The target is a phosphohistidine phosphatase from the Rhizobium/Agrobacterium group, or possibly one domain of it. The site is built mostly from loops and helices, and mixes histidines and arginines with aromatic and acidic side chains.

Target sequence: MPAAPAPVFRLYLLRHAKAAWALPGQTDFDRTLDDAGFADAEIVAGMAADRGLVPDIVLCSSAVRCRQTADAFRRAMTQDLDIRYIDALYAGGANIYREIIGSQDDAPPSLMVVGHNPVIEEILREALGEETAAEAIPAGYPPGALAVVDFDTRPSDGALPLGRLAAWIDPDRHNR

Starting minibinder, 67 residues: MKLSEEEREELREFLRELNKKKGGKLTEEDIDRLVNMSDYDPGDARAIAEENYEEVLEQQGPDAFNN

In silico complex, binder last:
């Protein structure tokens, strides 16, 4: 089958990889990835790079675990990634994520969001619709997984339009 | 600690309701641990607690908080 036409917009959703619990005296913001999380992040980033799944801009929660997850993508990609740290993604709900996704003035062809569950999963379910999402992620959205969603209409800061799942990379399964 | 005792109790009730909605797998001791882990700015605490709750469920074991 020939390749589908290029989408108007490609959204990458990345849930931070598995993190260690905070040590005594450490805040939640400062939680780091654990050893499995670091390994998973490198695997997912490497698979994305091998498949040419490279975002134009990365919007990353300022939480340490999200920065560490995004750093795996910086290392795996041959291009310099434009990674921007957004405090509001740390504890913001789905409305905040939608606003940030829909408000990029330079209208990049693609955008990655590195963030937190349950919000990352909520955004994916909205983007695919519940029936498609239930088939695509029947066990939910695991830590470190990457979803790539293609849209024929660019999202604005309201409800997301429906898109199509272009890729799903789960560090635990390696299967699509 | 950033949360008052009243705010901590509100967070505990939030987590109890969430736990009930998700099948009630966590004990009161687990919920206490989640409240302590989410002791953060009051405006952010529920979001932090909800994320931490999900991570605890994903561990699904007797030592979920030790991973």
């Amino acid at each position: 089958m020939p390749a589908a036409p290029a989408p108007v917009f490609r959204l990458y959703l990345l849930r931070h990889a598995k993190a260690a619990w905070a040590l005594p005296g450490q805040t939640d913001f400062d939680r780091t990835l654990d050893d499995a999380g670091f390994a998973d992040a490198e695997i997912v980033a490497g698979m994305a790079a091998d498949r040419g799944l490279v975002p134009d801009i990365v919007l990353c929660s300022s939480a340490v675990r999200c920065r560490q997850t995004a750093d795996a993508f910086r290392r795996a990609m041959t291009q310099d990634l434009d990674i921007r740290y957004i405090d509001a993604l740390y504890a913001g709900g789905a409305n905040i994520y939608r606003e940030i996704i829909g408000s990029q003035d330079d209208a990049p062809p693609s955008l990655m969001v590195v963030g937190h569950n349950p919000v990352i999963e909520e955004i994916l379910r909205e983007a695919l619709g519940e029936e498609t999402a239930a088939e695509a992620i029947p066990a939910g959205y695991p830590p470190g997984a990457l979803a790539v969603v293609d849209f024929d209409t660019r999202p604005s800061d309201g409800a997301l339009p429906l898109g199509r799942l272009a890729a799903w990379i789960d560090p635990d399964r390696h299967n699509r | 600690m950033k949360l008052s005792e009243e705010e901590r109790e509100e967070l505990r009730e939030f987590l109890r309701e969430l736990n009930k909605k998700k099948g009630g797998k966590l004990t009161e001791e687990d919920i206490d641990r989640l409240v302590n882990m989410s002791d953060y700015d009051p405006g952010d605490a529920r979001a932090i607690a909800e994320e931490n709750y999900e991570e605890v469920l994903e561990q699904q074991g007797p030592d979920a908080f030790n991973n």

All structures and binding outcomes here are computed predictions, not measurements. Each design makes one change to the running best, which at first is the starting binder, and only improvements are carried forward.

Binder Glu51, in helix 3, hydrogen-bonds to the target's His16 and His116 and forms a salt bridge with Arg65, close to the like-charged Asp28. Does E51V strengthen binding?

Result: No, predicted binding gets far weaker. The binder cannot be placed reliably on the target. Valine is short and nonpolar, so it presumably replaces neither the hydrogen bonds nor the charge pairing.

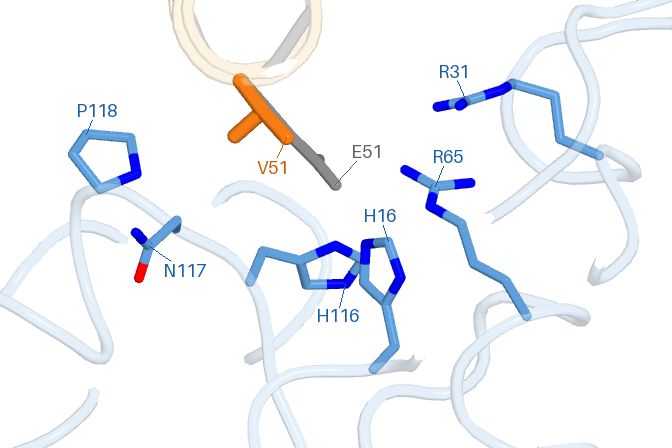
E51V laid onto the earlier pose, with the old side chain gray, the new one orange, and target residues including His16, Arg65 and His116 blue. Only one of the repeated predictions is pictured each time, with dashes for its possible hydrogen bonds; the text follows the consensus of the predictions, so the two can differ.

Binder Ile48, a turn earlier in that helix, rests against target Asp28 and Tyr90. Does binding get worse or better with I48K?

Result: Much worse, by prediction. Lysine contacts target Tyr90 and Ala91 and hydrogen-bonds to the Tyr90 backbone, but it brings a positive charge near target Arg65. That repulsion probably outweighs the new bond.

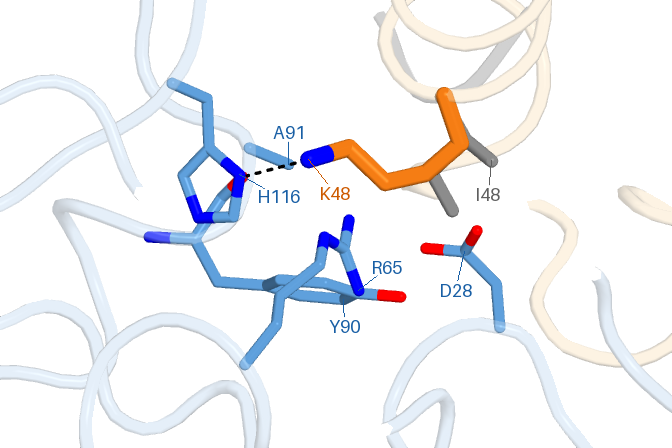
I48K with target Asp28, Arg65, Tyr90 and Ala91.

Binder Glu54, also in helix 3, hydrogen-bonds to target Asn117, touches Pro118 and lies near the like-charged Glu121. Is E54R likely to make the binder stickier?

Result: No, it is predicted to be less sticky. Arginine keeps only the Pro118 contact. Elsewhere, binder Tyr40 bonds to the backbone of target Phe29 and binder Phe65 meets target Trp21, but these gains apparently do not repay the lost Asn117 bond.

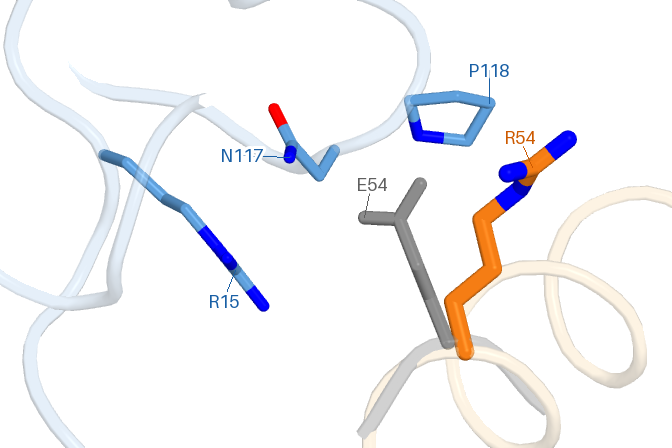
E54R with target Arg15, Asn117 and Pro118.

Binder Gln59, late in helix 3, only grazes target Lys18. Does Q59L strengthen binding?

Result: No, modelled binding is far weaker. Leucine lies against target Trp21, a seemingly reasonable pairing, and the contacts do not explain so large a loss.

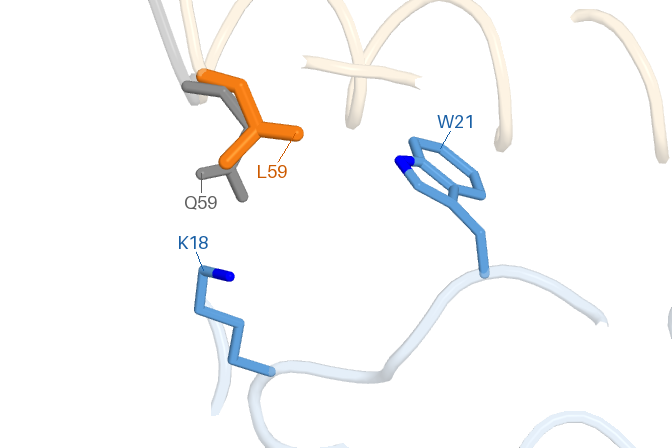
Q59L with target Lys18 and Trp21.

Next door, binder Glu58 forms a salt bridge with target Arg15 and leans on Pro143. Is binding worse or better with E58M?

Result: Worse, the prediction says. Methionine touches target Pro142 and Pro143, but the extra nonpolar contact seems to be worth less than the salt bridge.

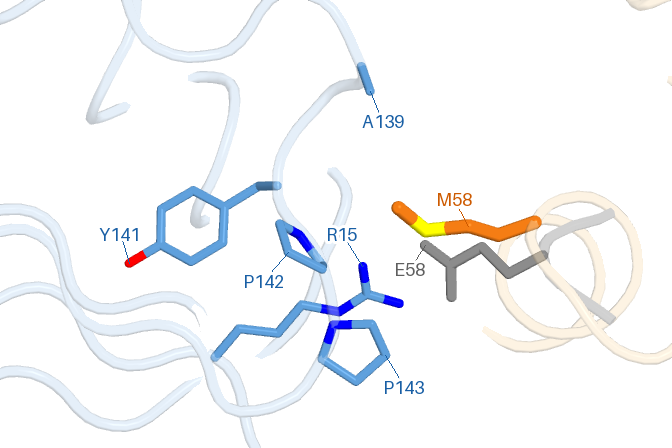
E58M with target Arg15, Pro142 and Pro143.

Consider binder Glu51 again, with its links to target His16, His116 and Arg65. Is E51A likely to make the binder stickier?

Result: No, it is expected to be far less sticky, and no dependable pose emerges. Alanine is too small to crowd anything, which suggests that the missing carboxylate is the trouble, here and with valine.

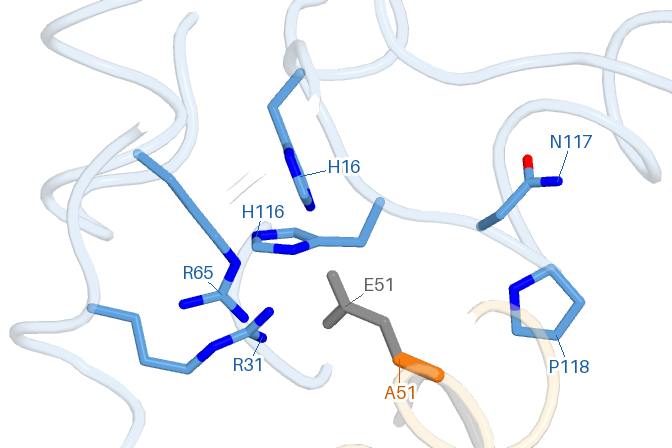
E51A laid onto the earlier pose, with target His16, Arg65 and His116.

Binder Glu58 pairs with target Arg15 and contacts Pro143. Does E58R strengthen binding?

Result: No, computed binding gets much weaker, and the binder's placement becomes uncertain. Methionine merely removes the attraction to Arg15, whereas arginine probably turns it into repulsion, which would account for the larger loss.

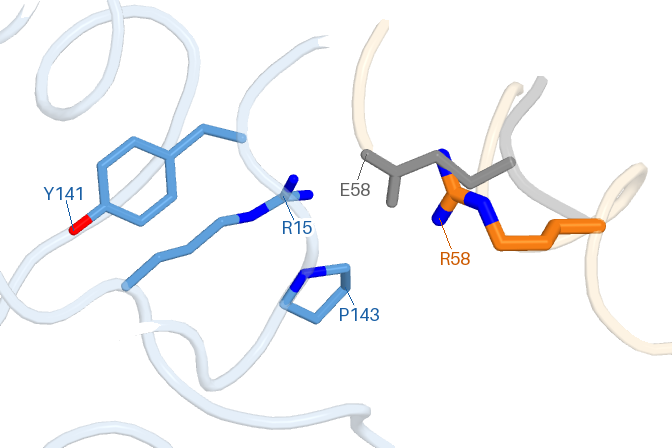
E58R with target Arg15, Tyr141 and Pro143.

Binder Glu54 hydrogen-bonds to target Asn117 and sits against Pro118. Does binding get worse or better with E54Y?

Result: Worse, as modelled. Tyrosine touches only Pro118, while binder Ala64 gains contact with target Trp21. Two quite different replacements both give up Asn117, so that interaction appears to matter more than relieving the repulsion from target Glu121.

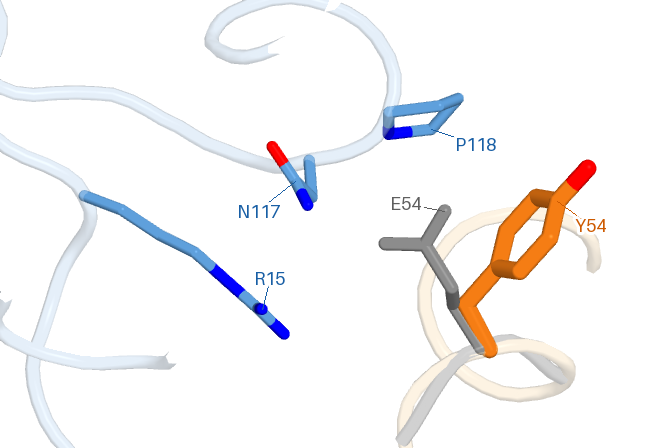
E54Y with target Arg15, Asn117 and Pro118.

Binder Asn52, midway along helix 3, lies against target Trp21 and hydrogen-bonds to Arg31. Is N52L likely to make the binder stickier?

Result: Yes, it is predicted to be stickier, and N52L joins the running best. Leucine gives up the Arg31 bond but stays on Trp21, whose broad ring plausibly prefers a nonpolar neighbour to an amide. Binder Gln59 now reaches Trp21 too, and binder Tyr40 bonds to the backbone of target Phe29, either of which may contribute.

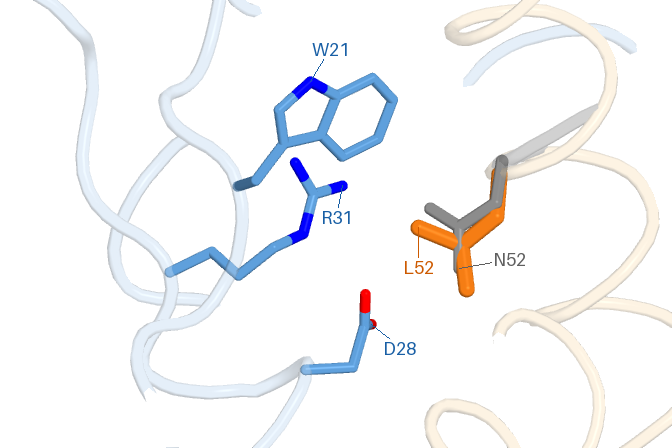
N52L with target Trp21, Asp28 and Arg31.

With Leu52 in place, binder Gln59 contacts target Lys18 and Trp21. Does Q59R strengthen binding?

Result: Yes, predicted binding strengthens, and the running best now carries N52L and Q59R. Arginine keeps both contacts and adds a hydrogen bond to the backbone of target Ala19. Its long chain can lie along a ring while its tip donates a bond, which seems to outweigh the like charge of Lys18.

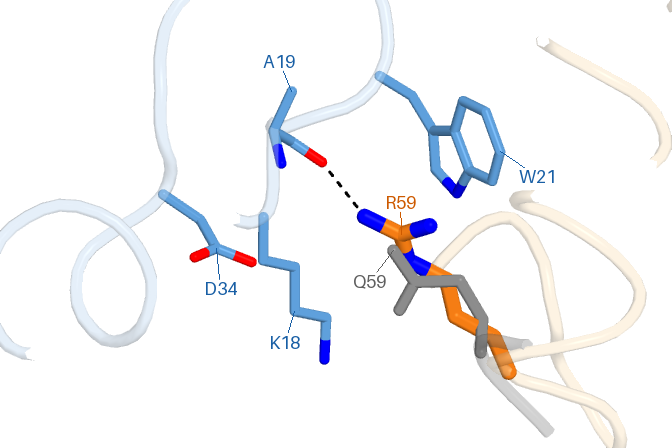
Q59R with target Lys18, Ala19 and Trp21.

In this running best, binder Glu51 still engages target His16, His116 and Arg65. Is binding worse or better with E51P?

Result: Far worse, by prediction, with no trustworthy pose. Proline removes the carboxylate and, lacking a backbone amide hydrogen, may also distort helix 3.

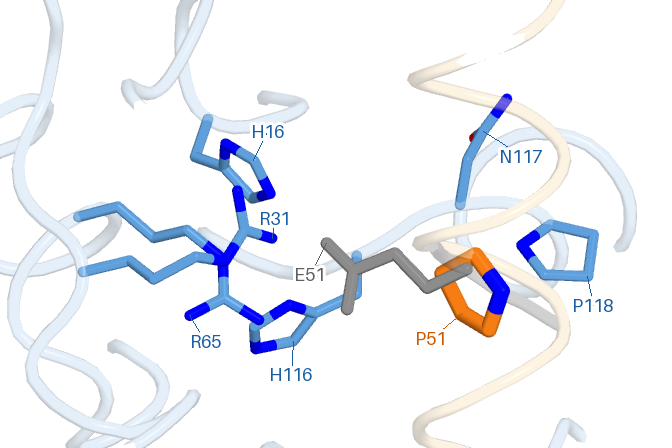
E51P laid onto the earlier pose, with target His16, Arg65 and His116.

Binder Ile48 still rests on target Asp28 and Tyr90. Is I48T likely to make the binder stickier?

Result: No, predicted binding is about unchanged, so Ile48 stays. Threonine keeps Asp28 and loses Tyr90. Binder Asp44 picks up that tyrosine, and binder Tyr40 bonds to the backbone of target Gln26. These gains may compensate, and threonine's branched shape resembles a shortened isoleucine.

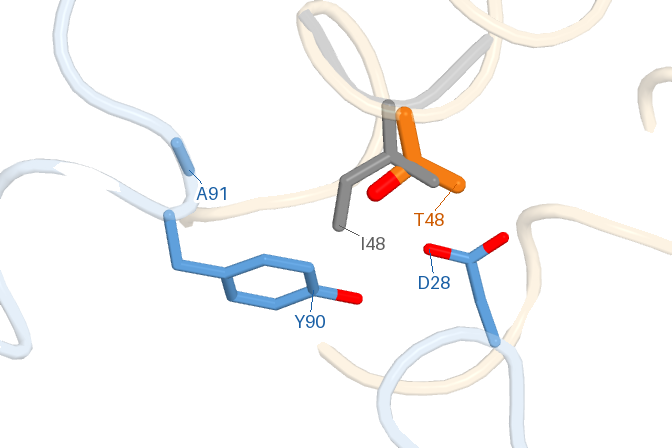
I48T with target Asp28, Tyr90 and Ala91.

Stay with binder Ile48 and its target partners Asp28 and Tyr90. Does I48K strengthen binding now that the binder has Leu52 and Arg59?

Result: No, computed binding is again far weaker, this time without a reliable pose. Since threonine is tolerated, the likely problem is lysine's length and its charge near target Arg65, more than polarity itself.

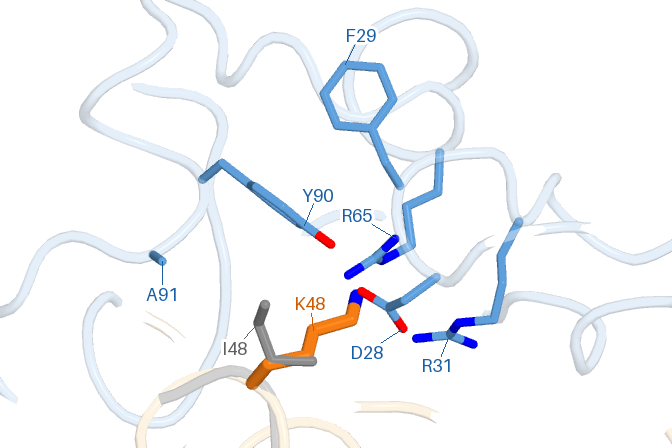
I48K laid onto the earlier pose, with target Asp28, Arg65 and Tyr90.

Binder Glu51 hydrogen-bonds to target His16 and His116 and pairs its charge with Arg65. Does binding get worse or better with E51N?

Result: Much worse, as modelled. Asparagine hydrogen-bonds to target Arg65 and the Asn117 backbone, but the histidine bonds and the salt bridge are gone. A polar group seems insufficient without glutamate's reach and charge.

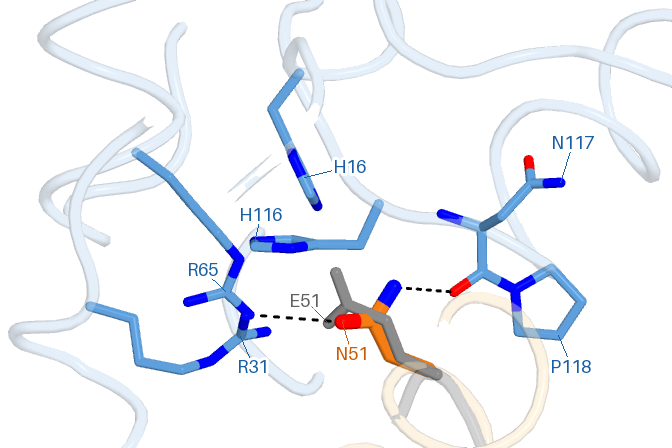
E51N with target His16, Arg65, His116 and Asn117.

Binder Glu55, a turn further along helix 3, touches target Trp21 and forms a salt bridge with Arg31. Is E55W likely to make the binder stickier?

Result: No, it is expected to be far less sticky. The pose is too uncertain to read contacts from, but tryptophan cannot form the salt bridge, and its bulk may not fit beside Trp21.

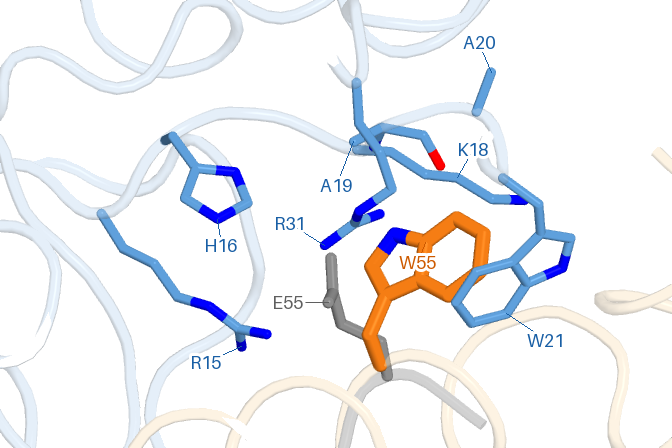
E55W laid onto the earlier pose, with target Trp21 and Arg31.

Binder Arg59 lies against target Trp21 and the like-charged Lys18, and bonds to the Ala19 backbone. Does R59L strengthen binding?

Result: No, predicted binding gets weaker. Leucine retains only Trp21, and binder Glu50 now sits near the like-charged target Glu122. Losing the backbone bond probably costs something, and because leucine also trails glutamine here, the position may prefer a longer side chain with a polar tip.

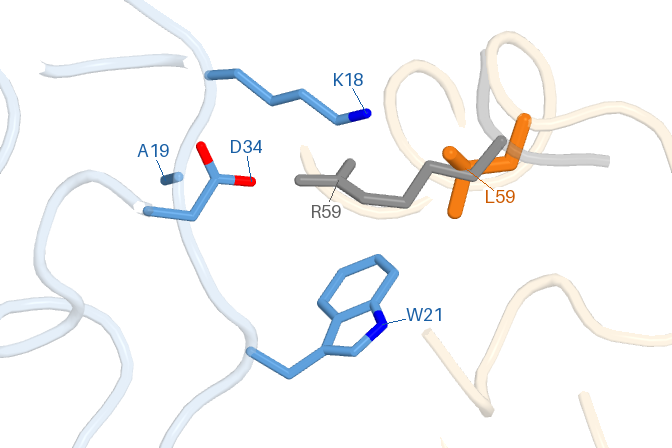
R59L with target Lys18, Ala19 and Trp21.

The best design overall carries N52L and Q59R. It is predicted to bind better than the starting binder, and its interface is modelled with confidence.

Final sequence: MKLSEEEREELREFLRELNKKKGGKLTEEDIDRLVNMSDYDPGDARAIAEELYEEVLERQGPDAFNN

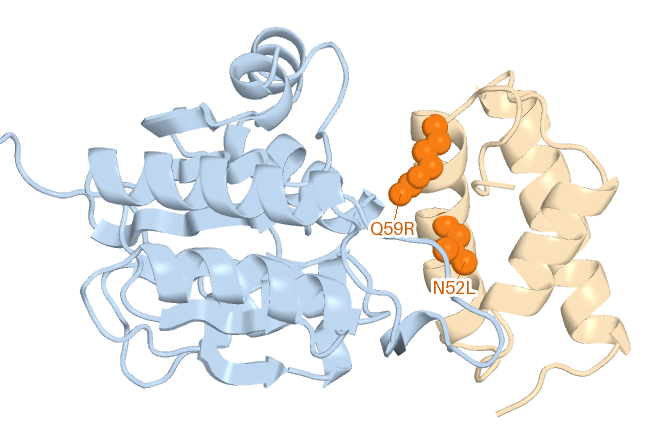
The whole final complex, with the target pale blue, the binder pale orange, and the N52L and Q59R side chains as orange spheres.

What, then, does this target want? The predictions favor a helix that presents glutamates to its arginines and histidines. Binder Glu51 meets target His16, His116 and Arg65, and tolerates none of the replacements tried. Binder Glu55 and Glu58 pair with target Arg31 and Arg15 respectively, while binder Glu54 hydrogen-bonds to target Asn117.

Around target Trp21, the predictions favor nonpolar leucine at binder position 52 and arginine at 59, where it can reach the target's backbone. Binder Met37, Val56, Ala64 and Phe65 also contact that tryptophan, though their preferences are untested. Binder position 48 accepts a branched, uncharged side chain, either isoleucine or threonine. On the binder, the predictions argue against positive charge at 48, 54 or 58, against leucine at 59, and against trading these paired glutamates for nonpolar or aromatic side chains.